Side-chain edits in a minibinder against ribosomal protein L15

The target was bacterial L15, a protein of the large (50S) ribosomal subunit. Its binding site centred on a strand available for backbone pairing, bordered by hydrophobic side chains and several charged and polar groups.

The target sequence, which may cover only part of the protein, was: MPLHRRLPKRGFTNIFKKYYEIVNVEQLSRCAGIDPVTPEVMKDKGLIKKVGAVKILGVGELKESLSVHAHKFSKSAQAKIEKSGGKAVNL

The starting minibinder, 93 residues long, was: HEEVIYVPSLDSLEEVVRRKFKEAARREDYVRLDFIVPLESGSILKLVVIWRKGEPIVLEAYVNGEPLARAEFPSENSLYSGVRELVEWIKEQ

The two are predicted to dock like this:
């Protein structure tokens, strides 16, 4: 039996090792006045279903200055958060 | 209205989603569109878009059957922007 058929490939790429709850920057307005805005806060405000890995996308607009804590930010999300005077903090 | 759409590449995904969702949402109160996309790695991306009139648009993404992400969008334009952002994210991986 050829050995290569029985061996799992080490280069078996699981580049998507985590499941992400997506939060758009426009949704973060619901967290106005809260510092910092964490995944726990996002769950309490109904932006995600469970506390876990969160990725912020730059969809929509954000006017509030927020310190946003999440696992990933798109480039546009980071730019929009910073433009409003906030900060994007990687967890 | 439910449909499975085979998309030729990741680069065309936003355009195909825009065209198919716009067409379906004009005429239907319920839409489910499954977009099947080959990735250069050989993996298969499945993007499921679900919408009911009066509700946010739900997007679920899977790679080789494993859940990747879930998002909600209040409008079709926010959906299209979100798909663009997801495509960029996938390309970066």
């Amino acid at each position: 039996m050829p050995l290569h058929r029985r061996l799992p490939k080490r280069g078996f790429t699981n580049i998507f090792k985590k499941y992400y709850e997506i939060v758009n920057v426009e949704q973060l307005s619901r967290c106005a006045g809260i510092d910092p805005v964490t995944p726990e806060v996002m769950k309490d405000k109904g932006l995600i279903k469970k506390v876990g890995a969160v990725k912020i996308l730059g969809v929509g607009e954000l006017k509030e200055s927020l310190s946003v804590h999440a696992h990933k930010f798109s480039k546009s999300a980071q730019a929009k958060i910073e433009k409003s005077g906030g900060k994007a903090v990687n967890l | 209205h439910e449909e499975v759409i085979y998309v030729p590449s990741l680069d065309s995904l936003e355009e195909v989603v825009r065209r198919k969702f716009k067409e379906a949402a004009r005429r239907e109160d319920y839409v489910r569109l499954d977009f099947i996309v080959p990735l250069e790695s050989g993996s298969i991306l499945k993007l499921v878009v679900i919408w009911r009139k009066g509700e946010p648009i739900v997007l679920e993404a899977y790679v080789n059957g494993e859940p990747l992400a879930r998002a909600e969008f209040p409008s079709e334009n926010s959906l299209y922007s979100g798909v663009r952002e997801l495509v960029e994210w996938i390309k970066e991986q």

All structures and binding effects described here were computed rather than measured, and they may be mistaken.

In the starting model, the binder's fifth strand formed backbone hydrogen bonds with target Y20 and I22, while its second helix lay across target L57, G58 and V59. Several binder side chains gathered around target F16. Each mutant was made from, and compared with, the best design up to that point, called the reference.

Introducing L68F into the fifth strand gave far tighter predicted binding. The leucine had rested against target F16. The phenylalanine kept the backbone hydrogen bond to target Y20 but showed no steady packing of its own in this model. However, binder L39 now met target F16, and binder W89 met target K72, suggesting that the larger ring helped the surrounding interface settle. This mutant became the reference.

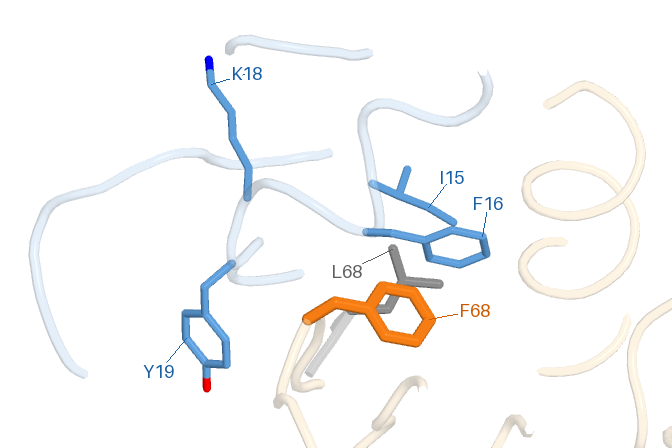
The L68F edit near target I15, F16, K18 and Y19, with the old side chain in gray, the new one in orange and target residues in blue. Throughout, dashed lines are the polar contacts of just the one model drawn; some don't hold up in repeat predictions, and the text doesn't count them.

The A69G mutant was predicted to bind the target far worse. The alanine, also in the fifth strand, had packed against target I22, whereas glycine only grazed target Y19, Y20 and I22. Removing the methyl group probably cost a hydrophobic contact and made the pairing strand more flexible.

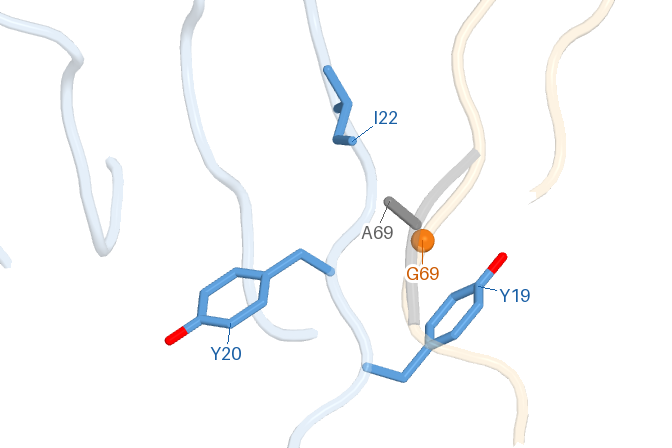
The A69G edit beside target Y19, Y20 and I22.

In the E72T mutant, modelled binding was about as strong as in the reference. This fifth-strand position kept its backbone hydrogen bond to target N24, and threonine added a hydrogen bond to target Q27. Such bonds compete with water, which may explain the lack of benefit. The edit was not retained.

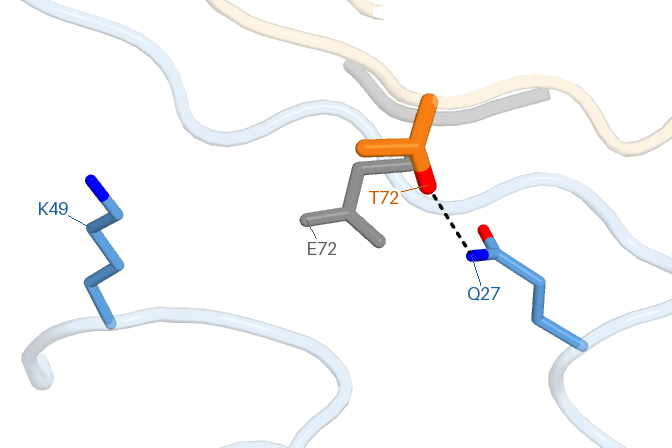
The E72T edit with target Q27 and K49.

With A69M, predicted binding got worse. Methionine reached target Y20 as well as I22, but binder E85 lost both its packing against target G58 and its hydrogen bond to that residue's backbone. The long side chain may have gained its contact by displacing the binder's second helix.

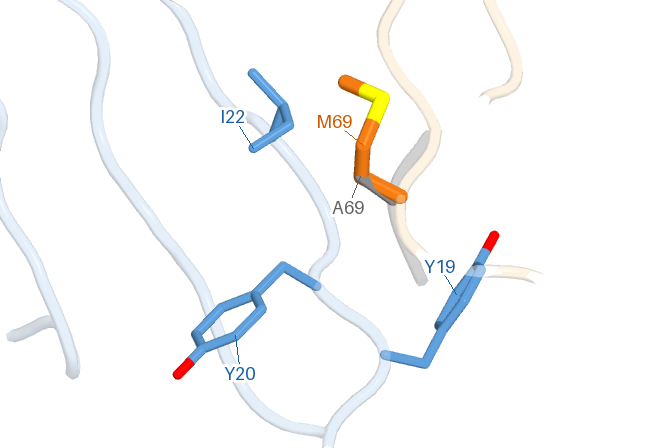
The A69M edit beside target Y19, Y20 and I22.

The E23A substitution was roughly neutral for computed affinity. Neither residue at this position in the binder's first helix made lasting contact with the target, and the reference stayed as it was.

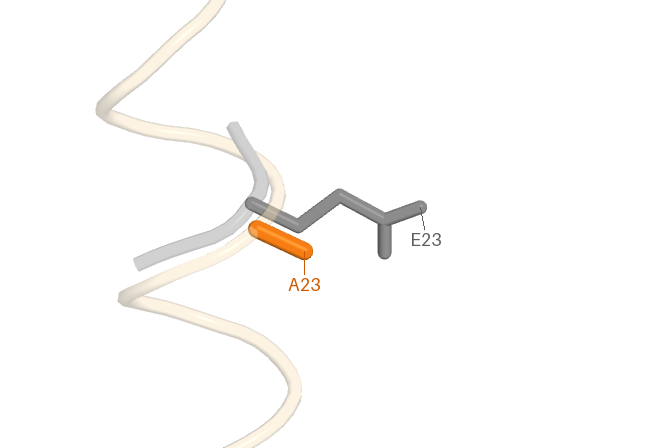
The E23A edit, with no target residue near enough to be drawn.

When L47M and A69I were made together, predicted binding improved. Binder position 47, in the third strand, had no steady contact with the target before or after. Isoleucine at 69 preserved the contact with target I22, and binder L86 gained packing against target I22 and L57. A branched hydrophobic residue suits a strand and may have consolidated this cluster, although the contributions of the two edits could not be separated. Both were carried into the new reference.

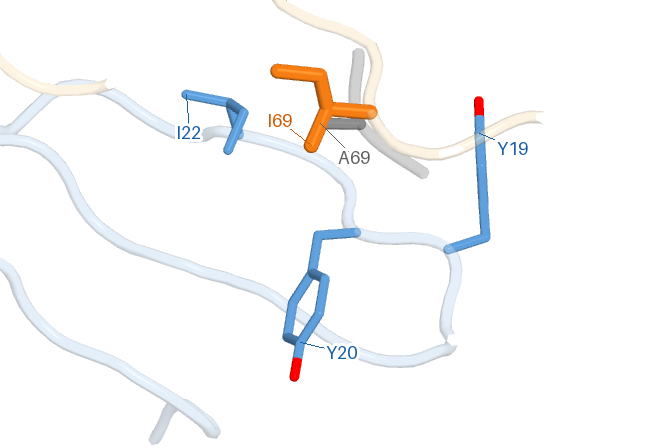
The A69I edit beside target Y19, Y20 and I22.

Introducing L86M and E92S into the second helix gave looser predicted binding. Methionine touched target I22 and L57 just as leucine had, position 92 remained without a stable partner, and binder R70 gained a contact with target Y19. These contacts did not explain the decline, and neither edit was kept.

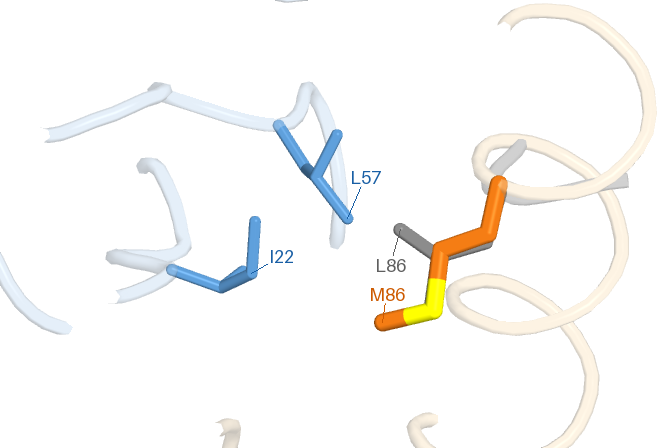
The L86M edit with target I22 and L57.

The F73Y mutant was expected to bind far worse than the reference. Either ring at this fifth-strand position lay against target N24, but with tyrosine, binder L86 lost its contact with target I22. The added hydroxyl may have been hard to accommodate, disturbing the hydrophobic packing nearby.

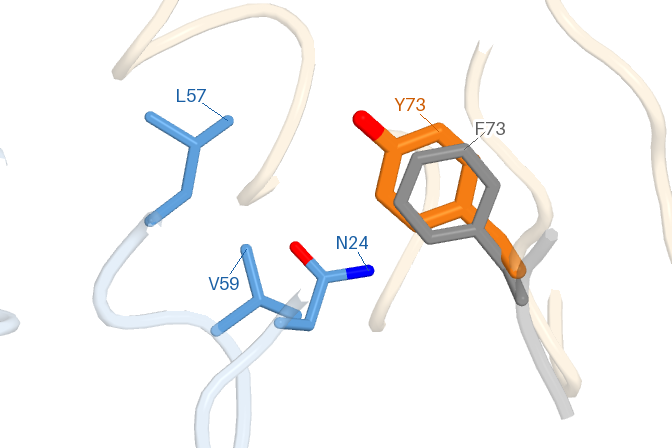
The F73Y edit among target N24, L57 and V59.

In the Q93I mutant, the computed association was about as strong as before. Glutamine at the binder's C terminus had touched target I15, and isoleucine reached both I15 and F16. Binder W89, however, lost its own contact with target I15, so gain and loss may have cancelled. The reference kept glutamine.

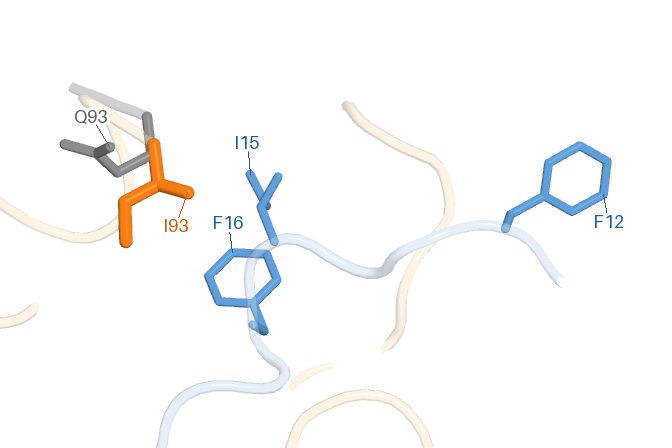
The Q93I edit near target F12, I15 and F16.

For the pair E92D and Q93Y, modelled binding got worse. Neither acidic residue at position 92, at the end of the second helix, engaged the target steadily. Tyrosine at 93 gave up the contact with target I15 and only brushed target Y20. That loss was a plausible cause, though this mutant alone could not establish it.

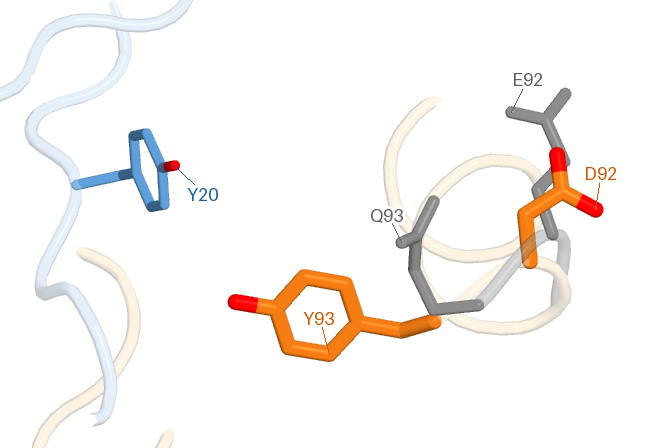
The Q93Y and E92D edits near target Y20, with the old binder superimposed on the new pose.

The combined F73Y and S78F substitutions greatly reduced predicted affinity. Tyrosine at 73 contacted target V59 in addition to N24. In the second helix, serine 78 had scarcely reached target E26 and V59, whereas phenylalanine lay against both and against G60. The added contacts did not rescue a design carrying F73Y, which had already been very unfavorable alone, and the separate effect of S78F remained unknown.

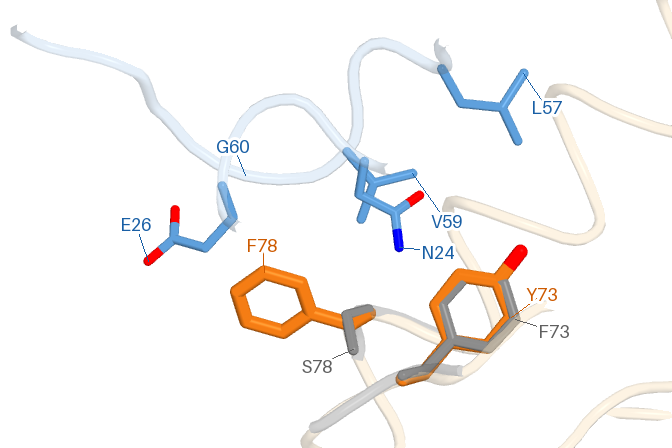
The S78F and F73Y edits with target N24, E26, L57, V59 and G60.

When Q93Y was examined by itself, predicted binding worsened. The terminal residue again lost its hold on target I15, this time making only glancing contact with target K72. Tyrosine was therefore unfavorable even without E92D, perhaps because its bulky ring fitted poorly where glutamine and isoleucine had been accepted.

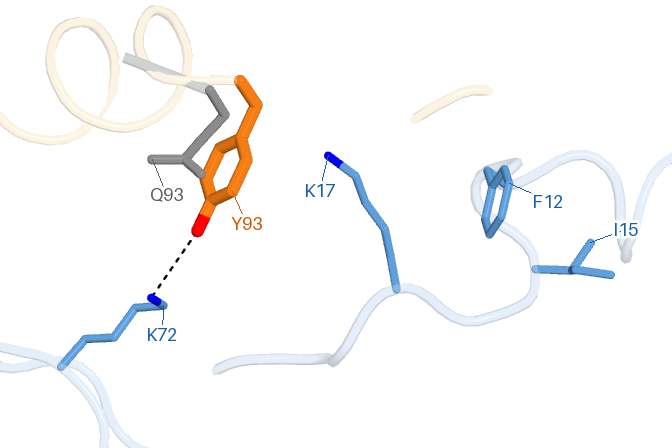
The Q93Y edit near target F12, I15, K17 and K72.

Introducing Y6P together with F68L led to looser binding in the prediction. Position 6, in the binder's first strand, had no persistent target contact with either residue, although proline can disrupt a sheet. In the current reference, F68 lay against target I15, F16 and Y20. Leucine kept the backbone bond to Y20 but packed only against F16. Binder L39 also parted from target F16, and binder W89 from target I15. Either edit could have contributed.

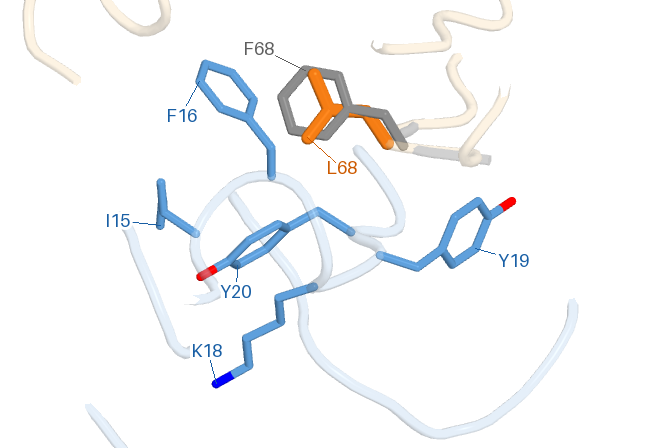
The F68L edit among target I15, F16, K18, Y19 and Y20.

The mutant carrying F68L and I69A was predicted to bind less well. Both edits restored starting residues in the fifth strand. Alanine still touched target I22, but leucine again lacked the ring's packing against target I15 and Y20, and the same contacts of binder L39 and W89 disappeared. The repeated pattern pointed toward position 68 without excluding a cost at 69.

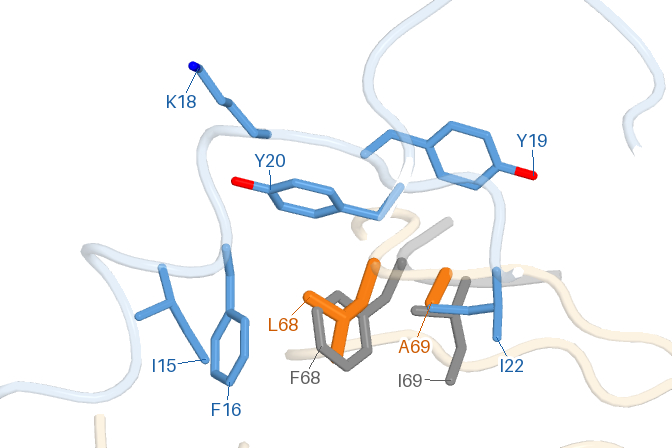
The F68L and I69A edits with target I15, F16, Y19, Y20 and I22.

In the F68I mutant, modelled binding was weaker than in the reference. Isoleucine preserved the backbone bond to target Y20, but its side chain met only target F16. Binder L39 and V63 both lost contact with that residue, and binder W89 lost target I15. This single edit suggested that hydrophobicity was not enough at position 68, and that the broad aromatic ring helped to organize its neighbors.

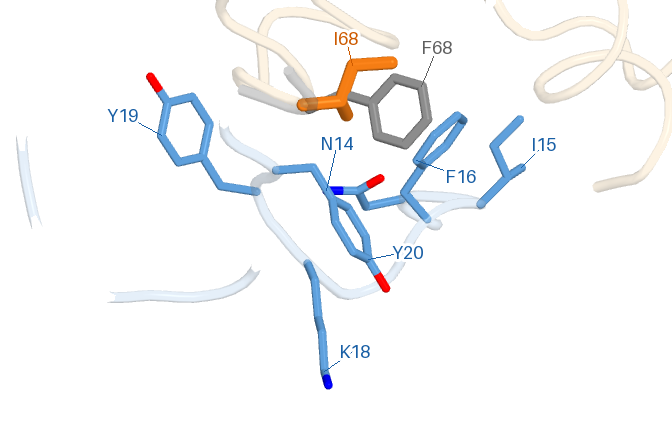
The F68I edit among target N14, I15, F16, K18, Y19 and Y20.

With S78K, predicted binding got better. Where the short serine of the second helix had hardly reached the target, lysine lay along target E26 and V59 and formed a salt bridge with E26. Its hydrocarbon stem and positive tip probably suited this pairing of a nonpolar residue with an acidic one. Binder S81 lost contact with target V59, and binder W89 with target K72, but the mutant nevertheless became the reference.

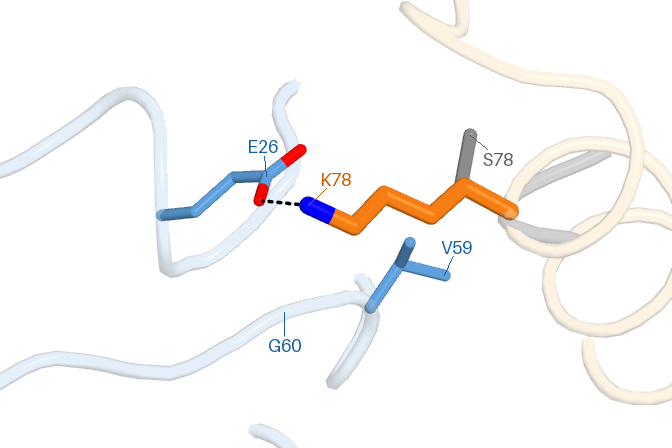
The S78K edit beside target E26, V59 and G60.

The S81Y substitution left computed affinity about unchanged. Serine at this second-helix position only skimmed target V59, whereas tyrosine covered target G58 and V59 and formed a hydrogen bond with target S76. Meanwhile, binder E85 lost its packing against target L57 and G58. One set of contacts apparently replaced another, and the edit was not kept.

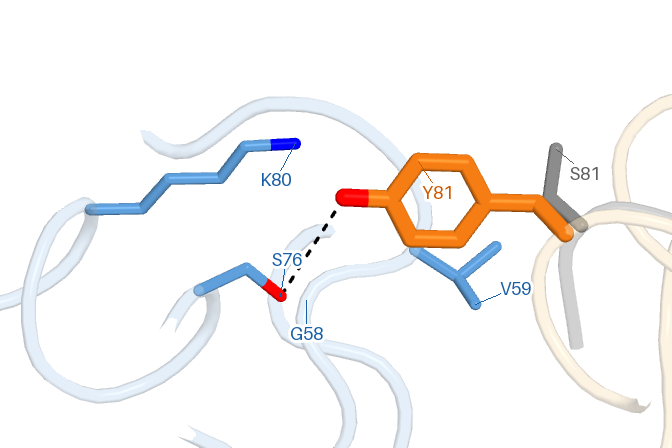
The S81Y edit near target G58, V59, S76 and K80.

The best design of the series thus carried L47M, L68F, A69I and S78K. It was predicted to bind far better than the starting design, and its interface was modelled with confidence.

Its sequence was: HEEVIYVPSLDSLEEVVRRKFKEAARREDYVRLDFIVPLESGSILKMVVIWRKGEPIVLEAYVNGEPFIRAEFPSENKLYSGVRELVEWIKEQ

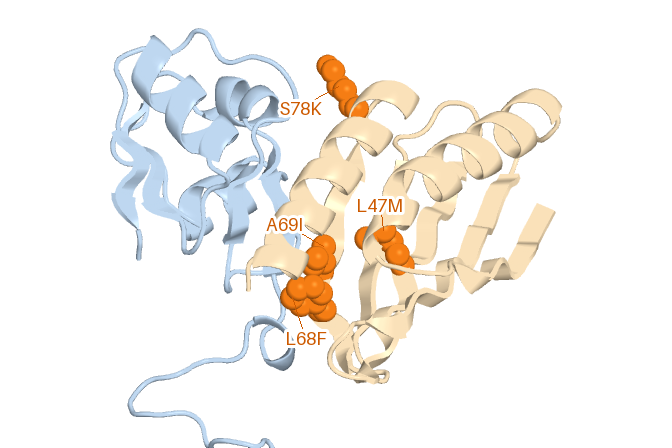
The whole final complex, with the target in pale blue, the binder in pale orange and the side chains that differ from the start as orange spheres.

Taken together, the predictions favored a binder whose fifth strand paired with target Y20 and I22 through the backbones of residues 68 and 70. They preferred phenylalanine at 68, against target I15, F16 and Y20, and phenylalanine at 73, against target N24, L57 and V59. Position 69 called for a compact hydrophobic side chain over target I22, with isoleucine, accompanied by M47, faring best. On the second helix, the favored design placed lysine at 78 opposite target E26 and leucine at 86 over target I22 and L57. It also retained binder E85, hydrogen-bonded to target G58, S74 and S76, and binder W89, against target I15, Y20 and K55, although neither position was varied.

The predictions disfavored leucine or isoleucine at 68, glycine or methionine at 69, and tyrosine at 73 or 93. Extra contacts from positions 72, 81 and 93 brought no clear predicted gain, and at the latter two they came at the expense of packing that the binder already had.